Interviewer: The target is a winged helix-turn-helix domain-containing protein from Burkholderiales: MTTPDDKRKALASILAAHPGNSCTVQCVRIRAALSQFSLTTFEAMRQLDVYDPRARVLQLRNAGESITTTWTRIATESGDLHRVGVYVLATGAPR

The starting design is a 63-residue minibinder: SLRRMLKRRLPDISDEEVDKIIEVVKRAKSVRELRRLLREALGAPPEYIERIVNVALEWLESQ

Predicted starting complex, target first:
């Protein structure tokens, strides 16, 4: 079971291991994170330095990765609740 | 819109600053680059830059 601090440290390590701004490297960071945990769009942007997580996930799906999107609610800085996508890699993905 | 979100969240912000922020958001390719370009364009304190970054990311997520 991964604690929030363990996840934050793991995401920081992934970012450090795969630096850069290219779409390819951002996909690599997301894919590495998804092998270990679910990933919100907020986490992808803020902790993996991925500017457009939806576009990167689409690229991964087009490359054959079985990524499921679920939804959760997260309070924004203003206190408003926003629906936020949560990405999950499907284990043993069917077709 | 990003413009409306910026004015609502940062009431002291000028139209010139808003125009610069919108241009930077379109150019950036990563969050680190967004932060860097905003610092360069605005010359504002780190706390203010982080507030702008948070608004921009919330807007990008809502797309």
């Amino acid at each position: 079971m991964t604690t929030p601090d363990d996840k934050r440290k793991a995401l920081a390590s992934i970012l450090a291991a795969h630096p850069g701004n290219s779409c390819t490297v951002q996909c690599v960071r997301i894919r590495a994170a998804l092998s270990q945990f679910s990933l919100t769009t907020f986490e992808a942007m803020r902790q993996l330095d991925v500017y457009d997580p939806r576009a990167r996930v689409l690229q991964l799906r087009n490359a054959g990765e079985s990524i499921t999107t679920t939804w959760t609610r997260i309070a924004t800085e203003s206190g408003d609740l926003h629906r936020v996508g949560v990405y999950v890699l499907a284990t043993g993905a069917p077709r | 819109s990003l413009r409306r979100m910026l004015k609502r969240r940062l009431p002291d912000i000028s139209d010139e600053e808003v125009d610069k922020i919108i241009e930077v958001v379109k150019r950036a390719k990563s969050v680190r680059e967004l932060r860097r370009l905003l610092r360069e364009a605005l010359g504002a304190p780190p706390e203010y830059i982080e507030r702008i970054v948070n608004v921009a990311l919330e807007w990008l997520e809502s797309q």

Where do they meet?

Designer: The binder covers the target's hydrophobic Phe42, Met45 and Tyr51, along with polar residues such as Asn21, Asp49 and Arg54, and reaches the strands and loop from Thr76 to Val84. It mainly uses its fourth helix and the stretch running from its second helix into its third. All structures and binding changes here are computed predictions, not measurements.

Interviewer: The first candidate changes the binder's alanine 28 to leucine, lysine 29 to isoleucine and valine 31 to lysine. What happens?

Designer: Originally, Ala28 rests on target Tyr51, Lys29 makes a backbone hydrogen bond to target Gln26, and Val31 meets target Met45 and Asp49. Predicted binding is weaker, and no reliable bound arrangement emerges. A charge beside Met45 may be unwelcome, though any of the mutations could contribute.

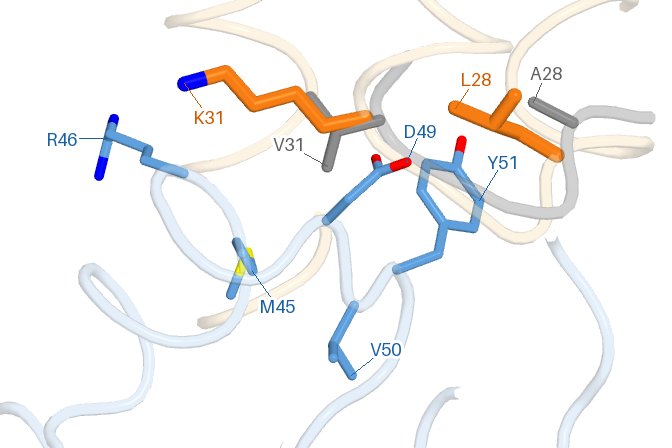
Valine 31 to lysine and alanine 28 to leucine, overlaid on the earlier pose near target Met45 and Tyr51, with old side chains gray, new ones orange and target residues blue. Here and below, any dashes link polar atoms that lie close in one sampled model; the text follows the consensus of the predictions, so the two can differ.

Interviewer: What about valine 25 to arginine, lysine 29 to leucine and leucine 57 to methionine?

Designer: Val25 and Lys29 make backbone hydrogen bonds to target Tyr51 and Gln26, while Leu57 lies against target Met45 and Arg46. Computed binding goes down from the start. The binder's placement is uncertain, so contacts cannot explain why.

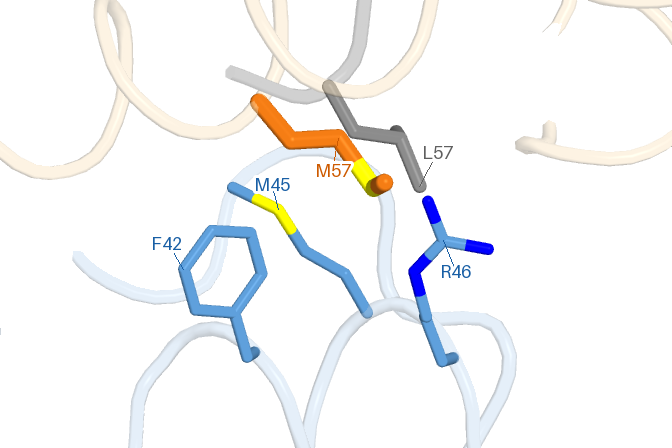
Leucine 57 to methionine, with target Phe42, Met45 and Arg46.

Interviewer: And serine 30 to threonine, valine 31 to glycine and glutamate 61 to leucine?

Designer: Ser30 hydrogen-bonds to target Asn21, and Val31 touches target Met45. Glu61 hydrogen-bonds to target Thr41 and lies against Phe42, Met45 and Val84. This is a poorer predicted binder, with no settled position. Glycine removes a packing side chain and may also loosen the third helix.

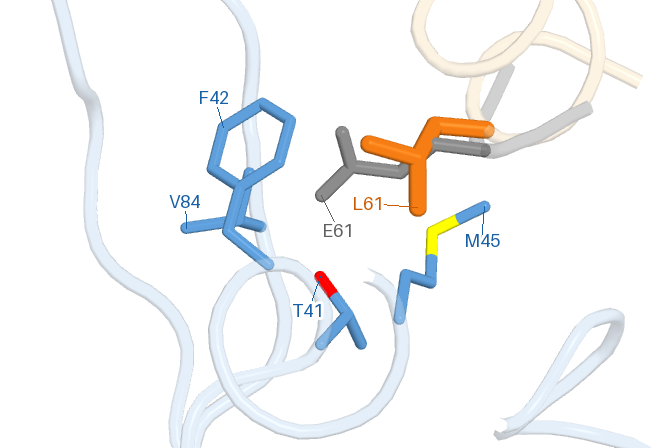
Glutamate 61 to leucine, with target Thr41, Phe42, Met45 and Val84.

Interviewer: How about leucine 57 to phenylalanine, leucine 60 to glutamine and glutamate 61 to glutamine?

Designer: Between them, the original residues cover the target's Phe42, Met45 and Tyr51. The combination is expected to reduce affinity, so the start remains the running best. There are no dependable new contacts, but polar glutamine may suit Tyr51's ring less well than Leu60 does.

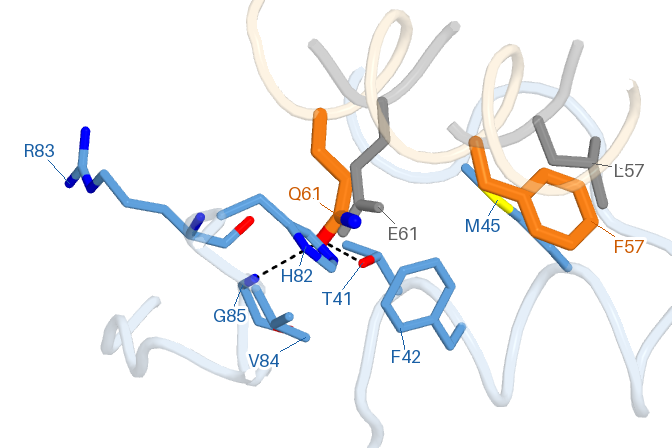
Glutamate 61 to glutamine and leucine 57 to phenylalanine, near target Thr41, Phe42 and Met45.

Interviewer: What comes of serine 30 to alanine with valine 31 to methionine?

Designer: Ser30 has its hydrogen bond to target Asn21, and Val31's side chain sits on target Met45. Computed binding goes up, making this the running best. Met31 touches both Met45 and Tyr51 of the target and keeps the backbone bond to Asp49. Ala30 still touches Asn21, without the hydrogen bond, and binder Glu61 gains bonds to target Arg54 and His82. The longer, flexible methionine plausibly fills the hydrophobic patch better, although the two mutations are not separated.

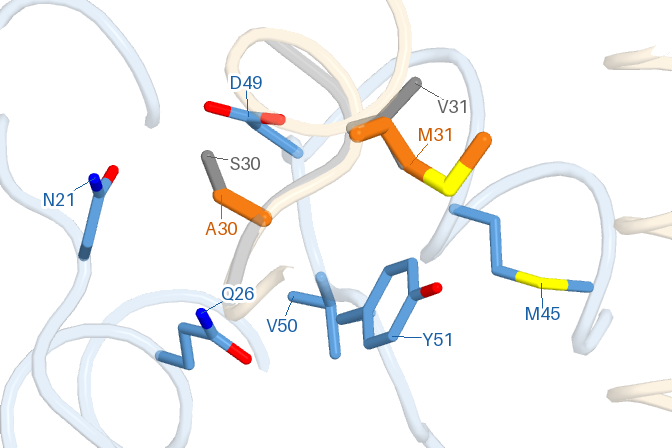
Valine 31 to methionine and serine 30 to alanine, with target Asn21, Met45, Asp49 and Tyr51.

Interviewer: From there, what about alanine 28 to proline, alanine 30 to serine and serine 62 to aspartate?

Designer: Ala28 contacts target Tyr51, Ala30 contacts target Asn21, and Ser62 only grazes target His82. The set is predicted to strengthen binding, and all three carry forward. Pro28 stays on Tyr51, the restored Ser30 makes only glancing contacts, and Asp62 hydrogen-bonds to His82. Binder Arg8 gains a salt bridge with target Asp80, while Glu61 trades its Met45 packing and His82 bond for packing on target Val84. The new polar links may help, as may a loop stiffened by proline.

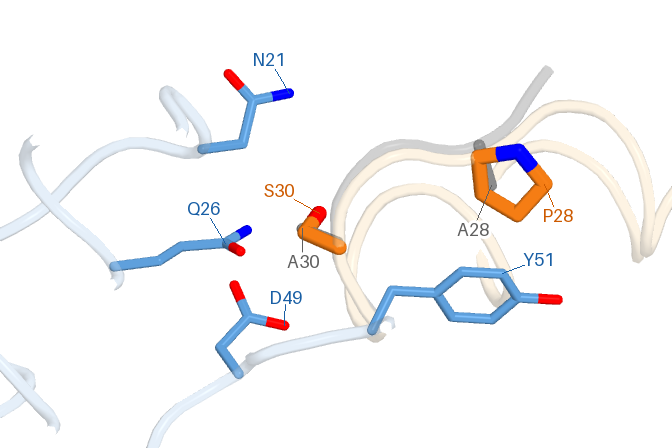
Alanine 30 to serine and alanine 28 to proline, with target Asn21, Gln26, Asp49 and Tyr51.

Interviewer: What does glutamate 58 to glycine do alone?

Designer: Glu58 lies against target Thr76 and His82. Predicted binding is weaker than for the running best. Glycine hardly reaches His82, and binder Leu57 loses contact with target Phe42. Lost packing and a more flexible fourth helix are both likely costs.

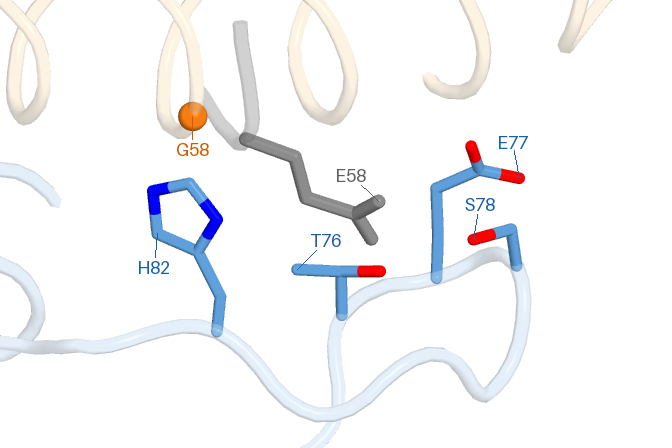
Glutamate 58 to glycine, near target Thr76 and His82.

Interviewer: And glutamate 58 to tryptophan, leucine 60 to isoleucine and aspartate 62 to alanine?

Designer: Glu58 has those same contacts, Leu60 sits on target Met45 and Tyr51, and Asp62 bonds to target His82. Computed binding is about the same, so the running best stays. Trp58 spreads over target Phe42, Ile74, Thr76, His82 and Val84, Ile60 keeps leucine's partners, and Ala62 has no lasting contact. Extra packing may offset the lost hydrogen bond.

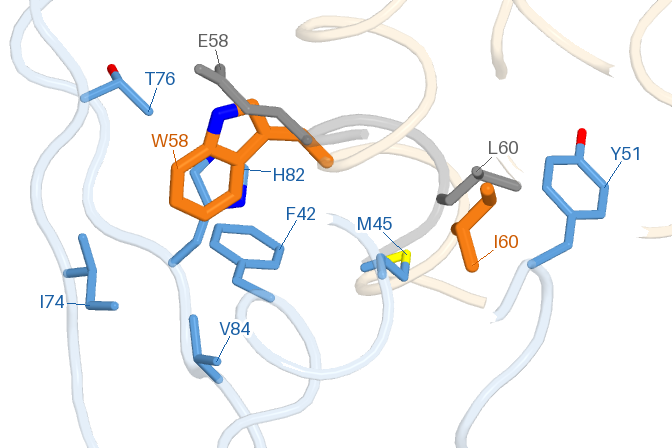
Glutamate 58 to tryptophan and leucine 60 to isoleucine, near target Phe42, Tyr51, Ile74 and His82.

Interviewer: Take lysine 29 to glutamate, serine 30 to aspartate and leucine 60 to valine. How does that fare?

Designer: Lys29 has its backbone bond to target Gln26, Ser30 brushes target Asp49 and its surroundings, and Leu60 covers target Met45 and Tyr51. This is a far poorer predicted binder, with no convincing placement. Added negative charge may repel Asp49, and valine may be too short for the patch.

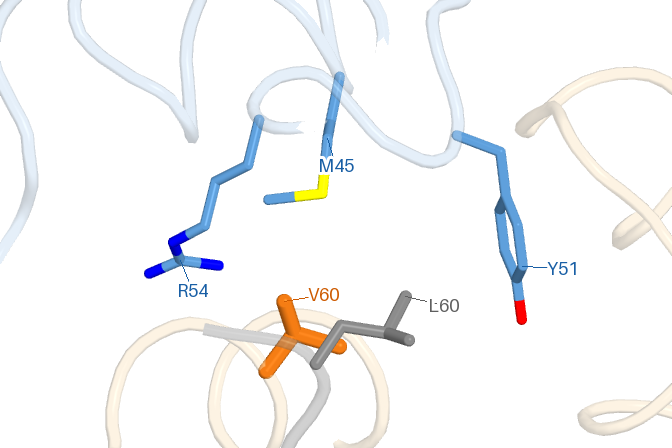
Leucine 60 to valine, overlaid on the earlier pose beside target Met45, Tyr51 and Arg54.

Interviewer: What about glutamate 58 to histidine?

Designer: That replaces the side chain resting on target Thr76 and His82, and it is predicted to weaken binding. His58 touches target Phe42 and His82 but leaves Thr76. Glycine also loses Thr76, whereas tryptophan keeps it, which suggests that this contact matters.

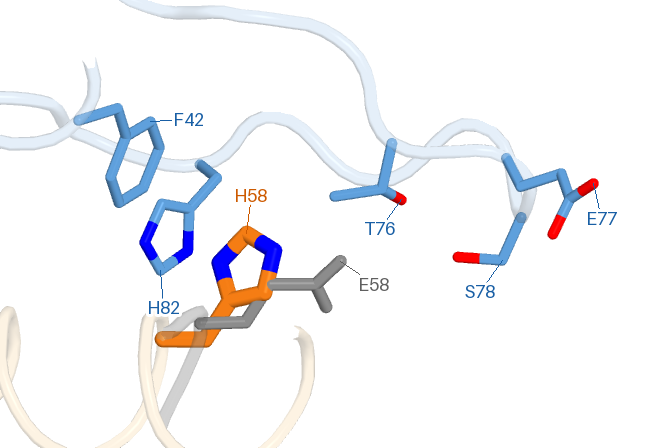
Glutamate 58 to histidine, with target Phe42, Thr76 and His82.

Interviewer: And asparagine 54 to isoleucine with aspartate 62 to serine?

Designer: The binder's Asn54 hydrogen-bonds to target Arg46, and its Asp62 to target His82. Computed binding goes down sharply, leaving no trustworthy complex. Isoleucine's side chain cannot hydrogen-bond and serine may fall short, so both links could be lost.

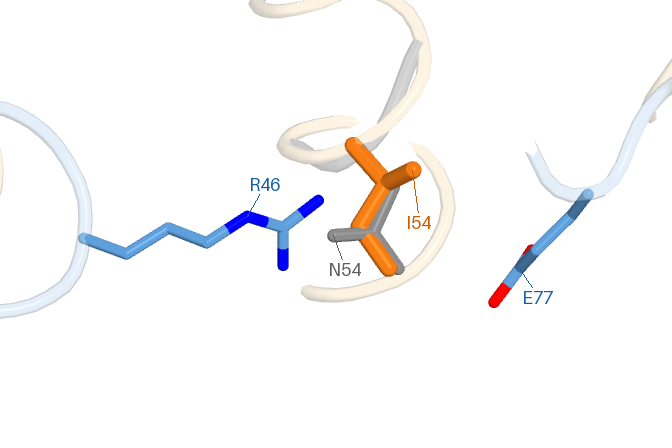
Asparagine 54 to isoleucine, overlaid on the earlier pose near target Arg46 and Glu77.

Interviewer: What follows from leucine 10 to phenylalanine and serine 30 to proline?

Designer: Leu10 has no persistent contact with the target, and Ser30 only skims it. Predicted binding is much weaker, and the binder's position is unresolved. Those sparse contacts don't explain it; either mutation might distort the binder's own loops.

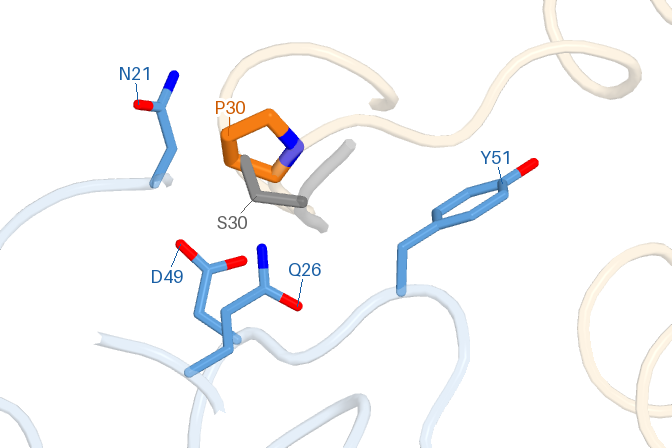
Serine 30 to proline, among target Asn21, Gln26, Asp49 and Tyr51.

Interviewer: How about valine 25 to tyrosine, lysine 29 to methionine and glutamate 61 to isoleucine?

Designer: Val25 and Lys29 have backbone bonds to target Tyr51 and Gln26. Glu61 now hydrogen-bonds to target Thr41 and Gly85, touches Phe42 and Val84, and holds Arg54 by a salt bridge and a backbone bond. The set is expected to reduce affinity greatly. With no reliable complex, I cannot separate the loss of glutamate's polar links from the added bulk at position 25 or the change at 29.

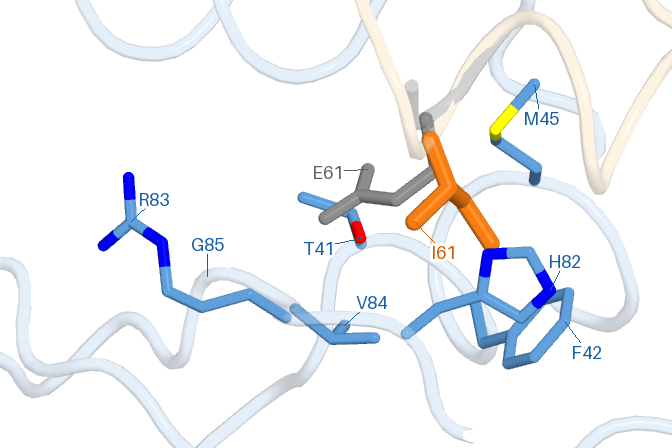
Glutamate 61 to isoleucine, with target Thr41, Phe42, Val84 and Gly85.

Interviewer: And leucine 57 to lysine with glutamate 61 to lysine?

Designer: Leu57 lies across target Phe42, Met45 and Arg46, and Glu61 pairs with target Arg54. Predicted binding is far weaker, without a defined bound position. The lysines probably bring positive charge onto a hydrophobic surface already flanked by arginines.

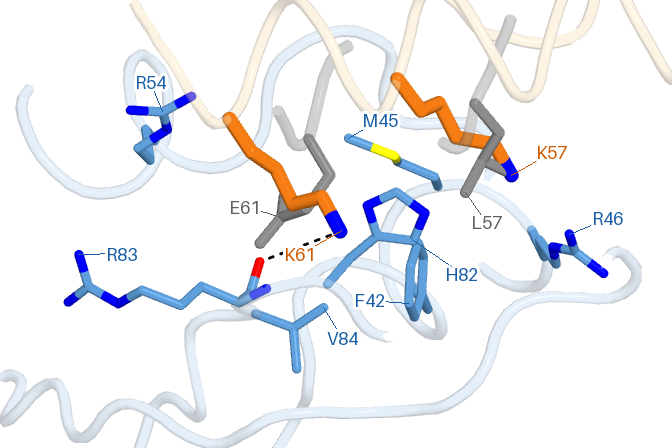
Glutamate 61 to lysine and leucine 57 to lysine, near target Phe42, Met45, Arg46 and Arg54.

Interviewer: What about proline 28 to alanine, leucine 57 to methionine and glutamate 61 to methionine?

Designer: Pro28 rests on target Tyr51, Leu57 on target Phe42, Met45 and Arg46, and Glu61 has its polar network. Computed binding goes down. Ala28 and Met57 keep the same partners, while Met61 touches target Phe42, His82 and Val84 without any polar bonds. Losing the backbone bond to Arg54, or proline's rigidity, could be responsible.

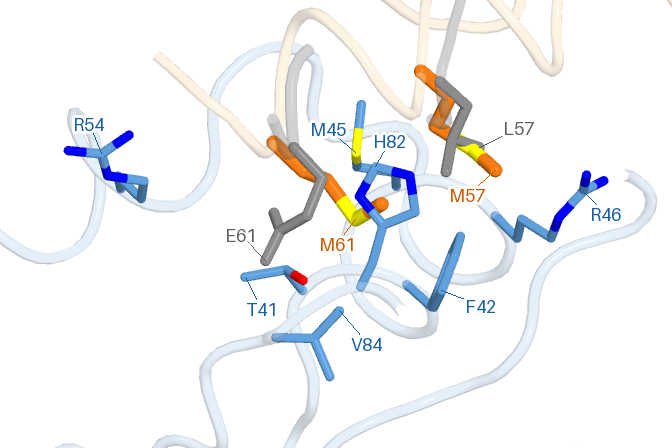
Glutamate 61 to methionine and leucine 57 to methionine, near target Phe42, Met45, His82 and Val84.

Interviewer: What does glutamate 61 to valine do by itself?

Designer: It replaces the residue bonded to target Thr41, Arg54 and Gly85. The mutation is expected to enhance affinity and joins the running best. Val61 keeps the Phe42 contact and the backbone bond to Arg54. Binder Ser30 settles against target Asp49, and Glu58 gains a hydrogen bond to target Ser78, though it nears the like-charged Asp80. A compact hydrophobic group may fit beside Phe42 without the cost of burying a charge. Leucine, isoleucine and methionine appear here only alongside other mutations, so their own effects are unknown.

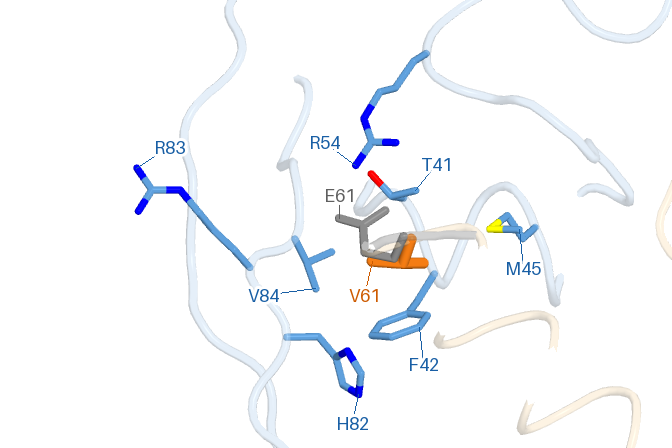
Glutamate 61 to valine, with target Thr41, Phe42 and Arg54.

Interviewer: On that design, what about leucine 34 to tyrosine, glutamate 58 to aspartate and glutamine 63 to lysine?

Designer: Leu34 touches target Tyr51, Glu58 hydrogen-bonds to target Thr76, Ser78 and His82, and Gln63 grazes target Arg54. This is a much poorer predicted binder, with no clear placement. Aspartate may be too short, tyrosine may crowd Tyr51, and lysine may repel Arg54.

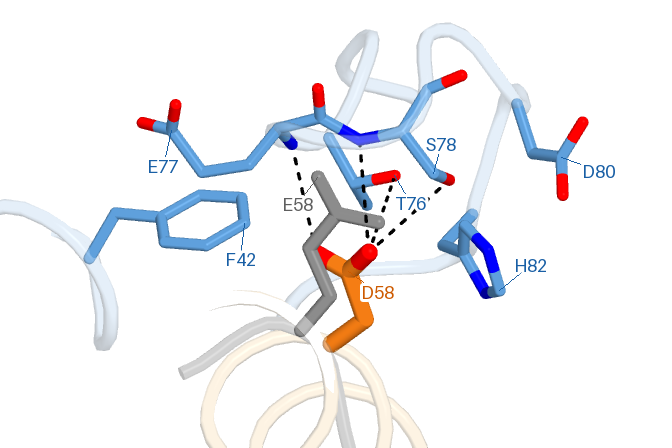
Glutamate 58 to aspartate, with target Thr76, Ser78, Asp80 and His82.

Interviewer: And methionine 31 to alanine, valine 61 to glutamine and aspartate 62 to serine?

Designer: Met31 spans target Met45 and Tyr51, Val61 meets target Phe42, and Asp62 bonds to target His82. Computed binding goes down steeply, and no dependable arrangement remains. The mutations probably strip contacts from both ends of the interface at once.

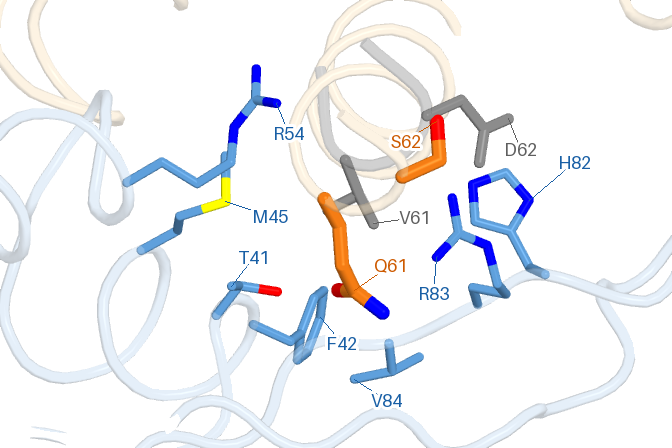
Valine 61 to glutamine and aspartate 62 to serine, near target Phe42, Arg54 and His82.

Interviewer: How does methionine 31 to arginine fare?

Designer: Met31 sits against target Met45 and Tyr51, with a backbone bond to Asp49. This mutation alone is predicted to weaken binding greatly, and the binder cannot be placed with confidence. Despite the acidic Asp49 nearby, the spot seems to need a hydrophobic side chain, which also fits the earlier candidate with lysine there.

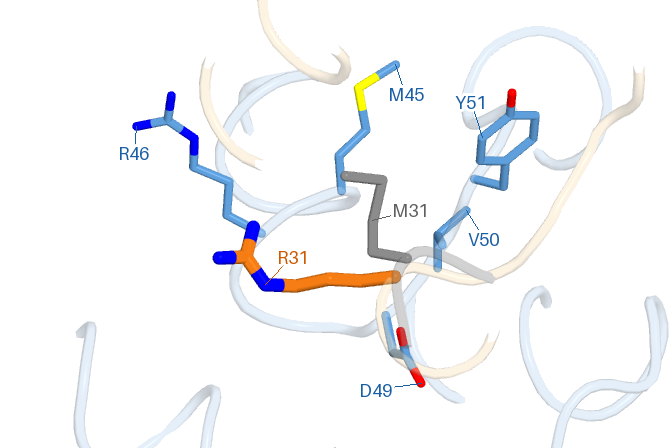
Methionine 31 to arginine, with target Met45, Asp49 and Tyr51.

Interviewer: Which design ranks highest overall?

Designer: The one that differs from the start by alanine 28 to proline, valine 31 to methionine, glutamate 61 to valine and serine 62 to aspartate. Its predicted binding is far stronger than the start's, and its modelled interface is confident: SLRRMLKRRLPDISDEEVDKIIEVVKRPKSMRELRRLLREALGAPPEYIERIVNVALEWLVDQ

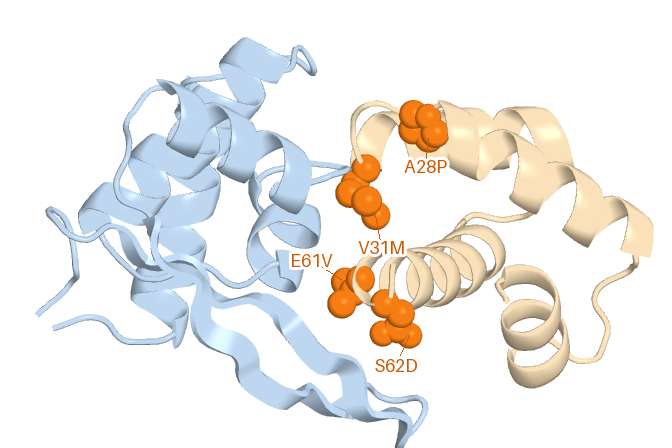
The whole final complex, with the target pale blue, the binder pale orange and side chains that differ from the start as orange spheres.

Interviewer: So what does this target want from a binder?

Designer: The predictions favor hydrophobic cover for the target's Phe42, Met45 and Tyr51. On the binder, that means a long nonpolar side chain at 31, leucine-like residues at 34, 57 and 60, proline at 28 and a compact valine at 61. Backbone hydrogen bonds at binder positions 25, 29, 31, 32 and 61 tie that surface to target Tyr51, Gln26, Asp49 and Arg54.

Around the edge, they favor polar partners with enough reach: Glu58 for target Thr76, Ser78 and His82, Asp62 for His82, and Arg8 for Asp80. Single mutations argue against arginine at 31 and glycine or histidine at 58. Less certainly, because the mutations come in groups, the predictions disfavor lysines at 57 and 61, acidic residues at 29 and 30, proline at 30, and very small residues at 31.